# Fitting an antibody around an arginine loop

An arginine on a surface loop dominated this site on the target, a bacterial polymerase nucleotidyl transferase domain-containing protein. The binder was an antibody Fv, with its heavy chain (HC) and light chain (LC) each numbered sequentially. Every structure described here, and every gain, loss or tie in binding, was computed rather than measured.

Target sequence: MNQSVAAKKELSSLTSSEREAVQEFARVLRERFGRMVREIILFGSRARGQGDRESDIDILIVMTNLSWEIKRTISELAAVENMKHGVLISTVRYNSATWENPVIKASPFGTAVREQGIWL

Starting design: VH: QVQLVQSGAEVKKPGASVKVSCKASGYTFTFDFINWMRQAPGQGLEWMGWIHTEFGITTYADKFQGRVTFTLDTSISTAYMELSRLRSDDTAVYYCAREKYDPDIRTVLLIWGQGTLVTVSS VL: DVVMTQSPLSLPVTLGQPASISCRSSQSLRPRSWWSKLHWYLQKPGQSPQLLIYEISNRASGVPDRFSGSGSGTDFTLKISRVEAEDVGVYYCMQDQPDLITFGQGTKLEIK

Modelled complex:
Amino acid sequence: MNQSVAAKKELSSLTSSEREAVQEFARVLRERFGRMVREIILFGSRARGQGDRESDIDILIVMTNLSWEIKRTISELAAVENMKHGVLISTVRYNSATWENPVIKASPFGTAVREQGIWL
Amino acid sequence: QVQLVQSGAEVKKPGASVKVSCKASGYTFTFDFINWMRQAPGQGLEWMGWIHTEFGITTYADKFQGRVTFTLDTSISTAYMELSRLRSDDTAVYYCAREKYDPDIRTVLLIWGQGTLVTVSS
Amino acid sequence: DVVMTQSPLSLPVTLGQPASISCRSSQSLRPRSWWSKLHWYLQKPGQSPQLLIYEISNRASGVPDRFSGSGSGTDFTLKISRVEAEDVGVYYCMQDQPDLITFGQGTKLEIK
């Protein structure tokens, strides 16, 4: 309850429909992949409280393993949410080894996501 | 109603391999993990790794890397664990356990098989 | 790797008396990752382990309310308010991370 309310406050840059789509996307990812999903992070302008309906909703998914089939499945799940809710979810996928690599951690992208991202 | 039924006890000599089966019933054998554990006589539980039933992706605990292999036959809802180059300290009861994420309580539940005794003796 | 340390390893208890089992992890179990969880299992004599407590303090279905779990950070406790004969067995704490499951050494509860 309280964590769900806090997450909705942090998602204030999203419309009600966008928030529903993002939360459903996170839920279906965990249902489909279970423990293989390490992190689901909203980043970019929407995480900074900016952007508008025409801006992408940028989501990073960190997986224990990635394959072409897994990447395709994640993209298909995002596409279903986009069609169902009329939203623009865009995904970035890293495996956990890459995400924890010191060079990636120190990169502008790695730093920005860790400082400004909203965990889902 | 959810059940995991494992193959029967085995006696092996050092240097051999053993393959334990774990047949699932009472649920759809997809979007799941099967975990494998073992328990030597009088000892605690030891995790060996998992396999994802849809994608066949595996993780092996470091201790078993290079000696253990997990496989699936999804047509009969069965997972397998094969341990090679057996030695006497591999004598243990081997368990499979279904791991399923429950979205309502947002946690993972383990349902264990009955165990398979593997005895390694010369 | 995460090491889970249980104490005591042997716990003789008089029927009807309380029991307490401690579990300590070598790393905090509350990272930002949503998957880092702690559970308790009971293995009764001759049986497979069965889930007792999930996510620190939630009783599994069918588990009597005399069982409770608590803790945070690196320190966790399982309590039995009044031990009954059917509570005999070995209790394990278990940490659950995406690529690693670790059990404590086990605590053997016996009626003295």

That arginine, target Arg35, formed salt bridges with HC Glu99 and LC Asp96 and hydrogen bonds with the LC backbone, while hydrophobic side chains from both chains surrounded it. Just before the loop, a target helix presented Arg27, Arg30, Glu31, Arg32 and Phe33. Each mutant was built on and compared with the baseline, the best design up to that point.

## The helix and the arginine loop

For HC p.Phe33Tyr, in CDR-H1, the predicted binding outlook was neutral. The phenylalanine had rested against target Phe33, Gly34, Arg35 and Met36. Tyrosine kept the first three and hydrogen-bonded to the backbone of target Phe33, while HC Ile57 took over the contact with Met36. The new bond may only have repaid the cost of removing water from the hydroxyl.

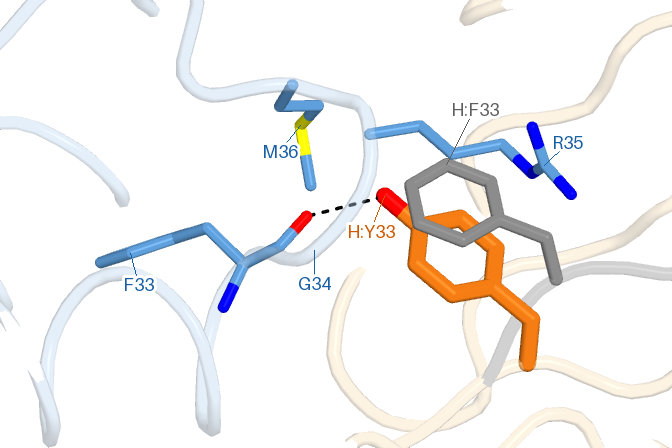
HC p.Phe33Tyr beside target Phe33, Gly34, Arg35 and Met36, with the old side chain gray, the new one orange and target residues blue. Throughout, dashed lines are the polar contacts of just the one model drawn; the text counts only contacts that most of the models share.

With HC p.Phe31Tyr in place, binding was expected to stay level with the baseline. Either ring at this CDR-H1 position lay against target Arg32, and the added hydroxyl found no partner.

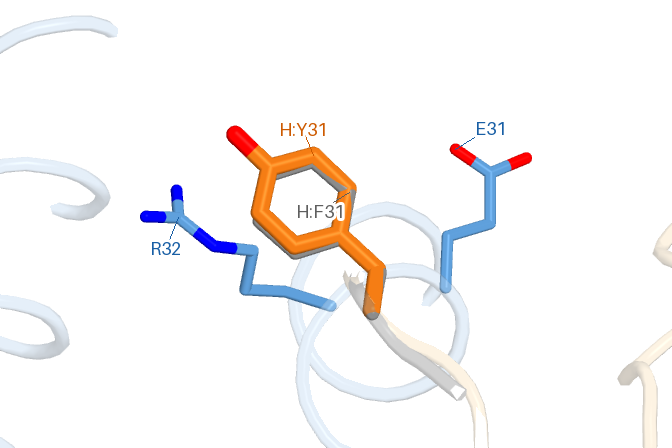
HC p.Phe31Tyr with target Glu31 and Arg32.

Next came HC p.Tyr101Arg, in CDR-H3, and the predicted call was no change in binding. Tyrosine had leaned on target Arg30 and Glu31, whereas arginine hydrogen-bonded to the backbone of target Glu31 and Arg32. Packing was apparently traded for polar contacts of similar worth.

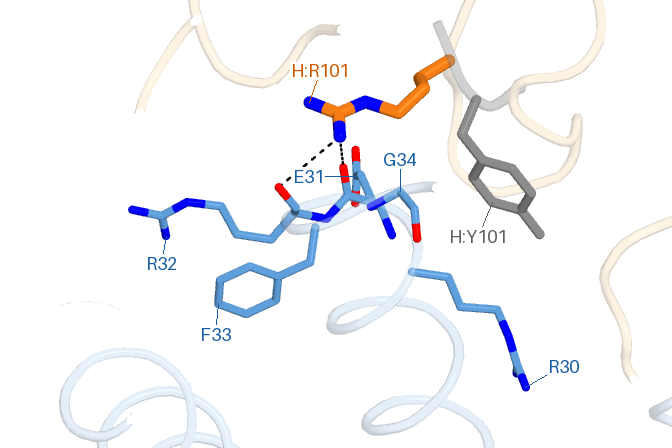
HC p.Tyr101Arg with target residues Arg30 through Gly34.

LC p.Pro98Ala, in CDR-L3, seemed binding-neutral in the model. Proline had touched target Arg38 and made a backbone hydrogen bond to target Arg35. Alanine only grazed both, and the backbone bond from LC Gln97 to Arg35 also disappeared. The contacts did not explain why these losses were tolerated.

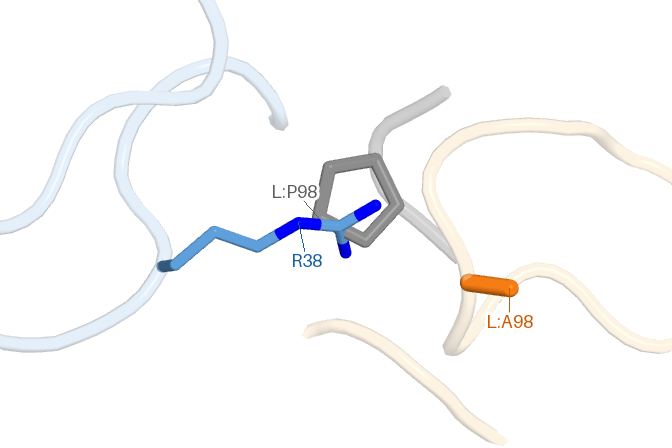
LC p.Pro98Ala near target Arg38, with the old binder overlaid on the new pose.

For HC p.Phe33Ile, the predicted binding outlook was positive. Isoleucine kept only target Gly34 and Arg35 of the ring's partners, but HC His52 now reached target Phe33, and HC Trp50 and Ile57 reached target Met36. A smaller, branched side chain probably let its neighbours settle closer, although LC Pro98 lost its backbone bond to target Arg35. This mutant became the baseline.

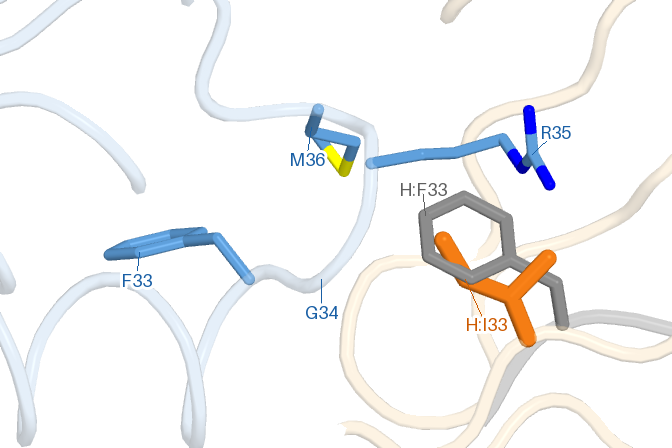
HC p.Phe33Ile with target Phe33, Gly34, Arg35 and Met36.

## Heavy-chain contacts along the helices

Once HC p.Phe55Tyr was introduced in CDR-H2, binding was expected to match the baseline. Phenylalanine had contacted target Phe33, Glu69 and Ile70, and tyrosine let go of Ile70. The salt bridge from HC Glu54 to target Arg32 and the contact of HC Ile33 with target Gly34 also went. HC Arg106, however, no longer sat near the like charge of target Arg30, which may have compensated.

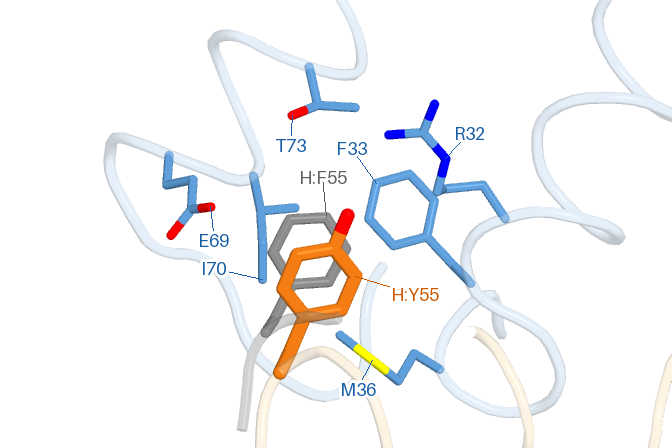
HC p.Phe55Tyr among target Arg32, Phe33, Met36, Glu69, Ile70 and Thr73.

The predicted call on HC p.Phe31Asp was no effect on binding. Aspartate lay against target Arg32 as the ring had, without forming a salt bridge, and HC Glu54 came near the similarly charged target Glu69. HC position 31 appeared not to need an aromatic residue.

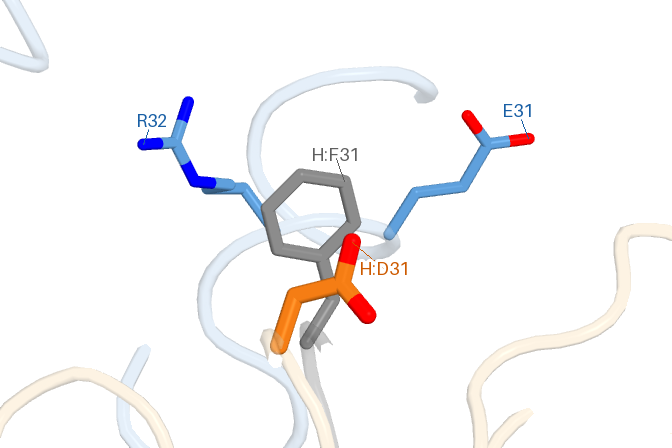
HC p.Phe31Asp with target Glu31 and Arg32.

As modelled, HC p.Tyr101Val seemed to leave binding unchanged. The shorter valine retained target Arg30 but no longer reached Glu31, suggesting that a modest nonpolar contact sufficed here.

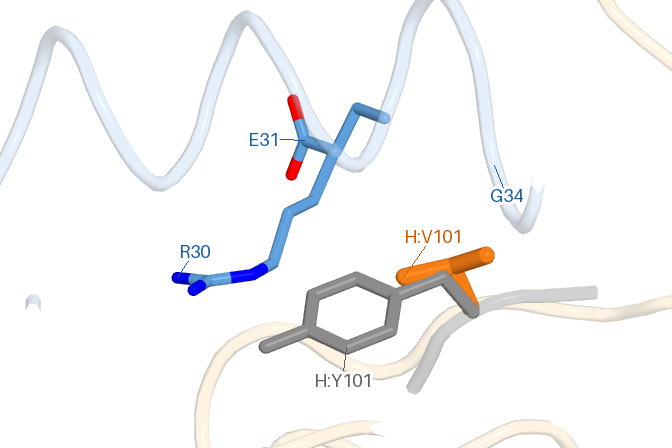
HC p.Tyr101Val with target Arg30, Glu31 and Gly34.

The computed binding outlook for HC p.Glu54Phe, in CDR-H2, was neutral. Glutamate had both touched target Arg32 and formed a salt bridge with it, while phenylalanine made no lasting contact. Salt bridges compete with water, and this one probably contributed little overall.

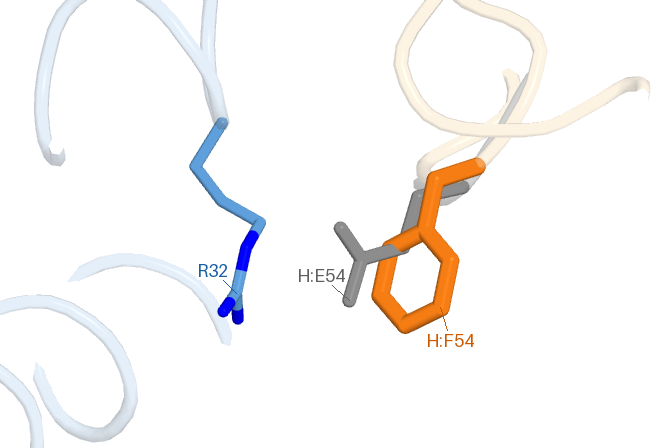
HC p.Glu54Phe with target Arg32.

With HC p.Tyr101Asp in place, binding was expected to fall below the baseline. Aspartate gave up the ring's contacts with target Arg30 and Glu31 and found no stable replacement. Tyrosine, arginine and valine had each engaged the helix somehow. A short carboxylate may have preferred water or been repelled by target Glu31.

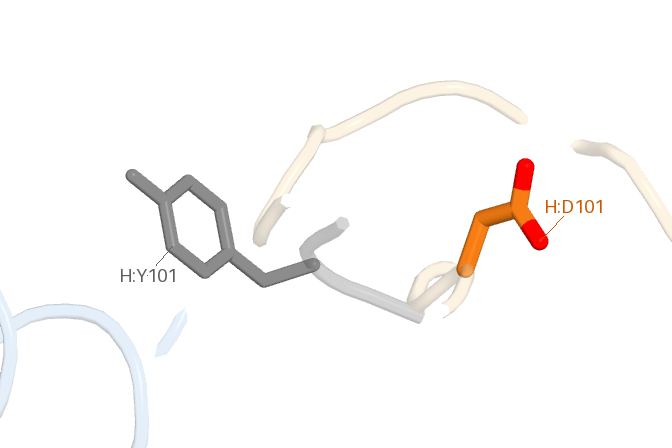
HC p.Tyr101Asp, with the old binder overlaid on the new pose and no target residue near enough to draw.

## Both chains around the loop and its flanks

For LC p.Trp34Met, in CDR-L1, the predicted call was unchanged binding. Tryptophan had no consistent target contact in this baseline, whereas the flexible methionine reached target Arg30 and Leu120. Why the extra contacts brought no benefit was unclear.

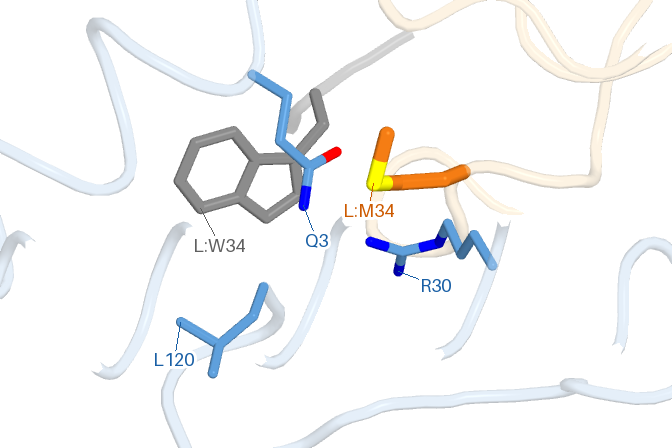
LC p.Trp34Met with target Gln3, Arg30 and Leu120, the old binder overlaid on the new pose.

HC p.Ile33Thr seemed neutral for predicted binding. Threonine held on to target Arg35 but lost Gly34. Elsewhere, HC Phe55 gained target Met36, and LC Arg32 hydrogen-bonded to the backbone of target Arg114. Threonine branches at the beta carbon like isoleucine, so shape may have mattered more than polarity.

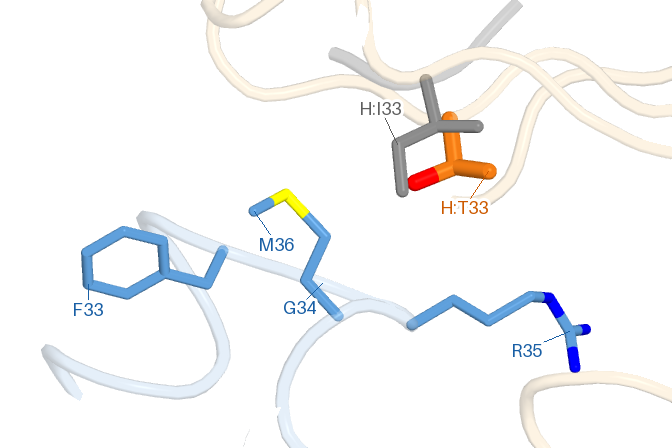
HC p.Ile33Thr with target Phe33, Gly34, Arg35 and Met36.

The predicted binding outlook for HC p.Val108Tyr, in CDR-H3, was positive. Valine had made no persistent contact, but tyrosine lay against target Gly34 and hydrogen-bonded to its backbone, while HC Ile33 lost touch with that glycine. Having no side chain, glycine leaves its backbone accessible, which plausibly suited a long ring tipped with a hydroxyl. The substitution joined HC Ile33 in the baseline.

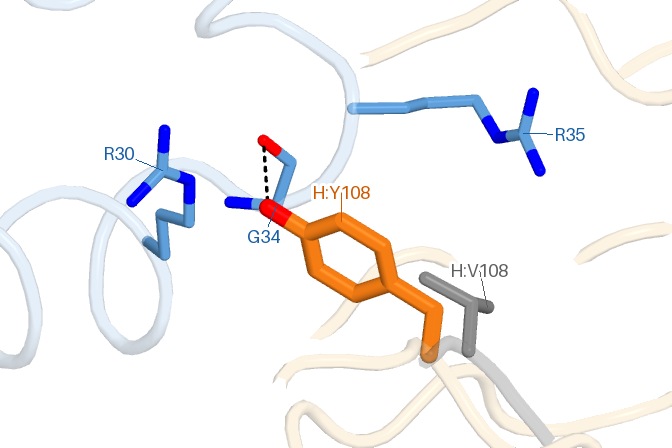
HC p.Val108Tyr with target Arg30, Gly34 and Arg35.

Once HC p.Ile33Ala was introduced, binding was expected to decrease. Isoleucine had supported target Arg35, whereas alanine kept no steady hold on the target, and a new hydrogen bond from HC Tyr108 to the backbone of target Arg30 did not make up the difference. Taken together, the variants suggested a preferred size at HC position 33, above alanine and below the aromatic rings.

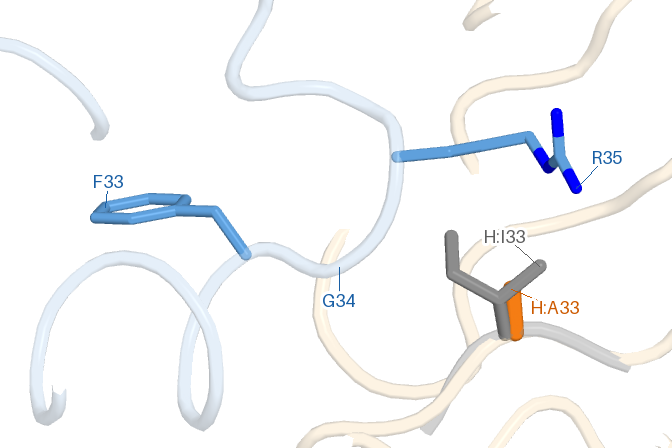
HC p.Ile33Ala with target Phe33, Gly34 and Arg35.

HC p.Phe55Tyr came up again, now alongside HC Tyr108, and the predicted call was no change in binding. Tyrosine kept target Phe33 but lost Glu69 and Ile70, and the bridge between HC Glu54 and target Arg32 broke once more. This added to the evidence that the bridge was dispensable.

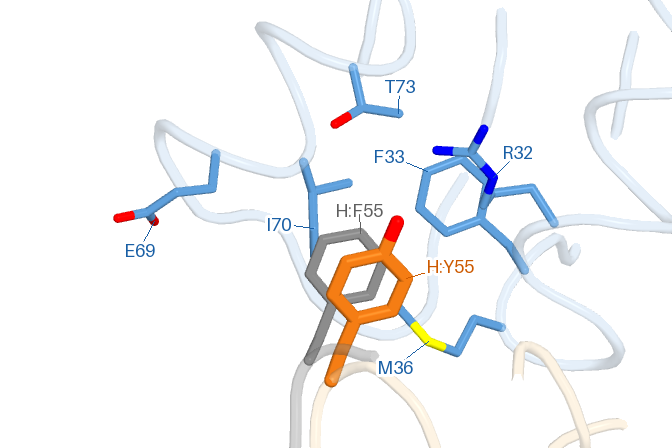
HC p.Phe55Tyr with target Arg32, Phe33, Met36, Glu69, Ile70 and Thr73.

In the model, HC p.Leu110Tyr seemed binding-neutral. This CDR-H3 leucine had no regular target partner, and tyrosine added a hydrogen bond to target Arg35. That arginine was already well supplied with polar partners, so another may have offered little.

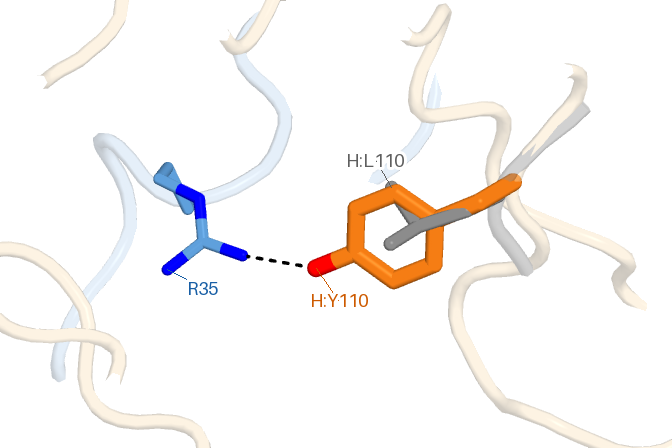
HC p.Leu110Tyr with target Arg35.

For LC p.Trp34Phe, the predicted binding outlook was positive. Tryptophan touched target Arg30 in this baseline, and phenylalanine preserved that contact while adding a backbone hydrogen bond to target Glu39. The smaller ring may have helped CDR-L1 seat its main chain. Flexible methionine had given no such gain, although it was tried on an earlier baseline. The substitution was kept.

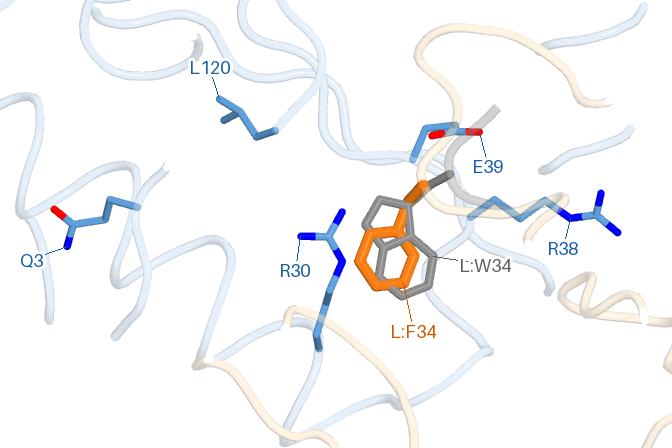
LC p.Trp34Phe with target Gln3, Arg30, Arg38, Glu39 and Leu120.

## The whole interface

The best design combined HC p.Phe33Ile/p.Val108Tyr with LC p.Trp34Phe. It was predicted to bind far better than the starting design, and its interface was modelled with confidence.

Final design: VH: QVQLVQSGAEVKKPGASVKVSCKASGYTFTFDIINWMRQAPGQGLEWMGWIHTEFGITTYADKFQGRVTFTLDTSISTAYMELSRLRSDDTAVYYCAREKYDPDIRTYLLIWGQGTLVTVSS VL: DVVMTQSPLSLPVTLGQPASISCRSSQSLRPRSFWSKLHWYLQKPGQSPQLLIYEISNRASGVPDRFSGSGSGTDFTLKISRVEAEDVGVYYCMQDQPDLITFGQGTKLEIK

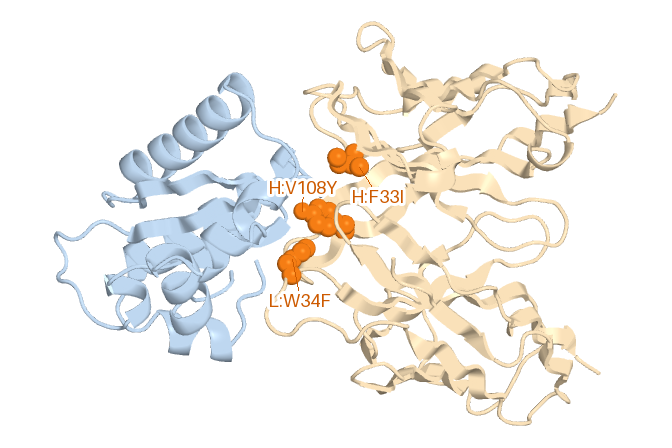
The final complex, with the target pale blue, the binder pale orange and side chains that differ from the start as orange spheres.

The predictions favored a binder that enclosed target Arg35, with HC Glu99 and LC Asp96 pairing with its charge and HC Trp50, LC Trp35 and LC Ile101 lining it. Nearby, LC Asp99 bridged to target Arg38. These binder residues were never varied, so their importance was inferred from contacts alone.

Around that core, the predictions favored a medium, beta-branched side chain at HC position 33, a tyrosine at HC position 108 to reach the backbone of target Gly34, and a phenylalanine at LC position 34 against target Arg30. HC position 101 accepted aromatic, aliphatic or basic residues that stayed in touch with the helix. HC positions 31, 54, 55 and 110 and LC position 98 tolerated the substitutions tried.

The predictions argued against alanine at HC position 33 and aspartate at HC position 101, both of which left the position without a steady contact. Aromatic bulk at HC position 33 also did less well than isoleucine, and an extra hydrogen bond did not by itself guarantee better predicted binding.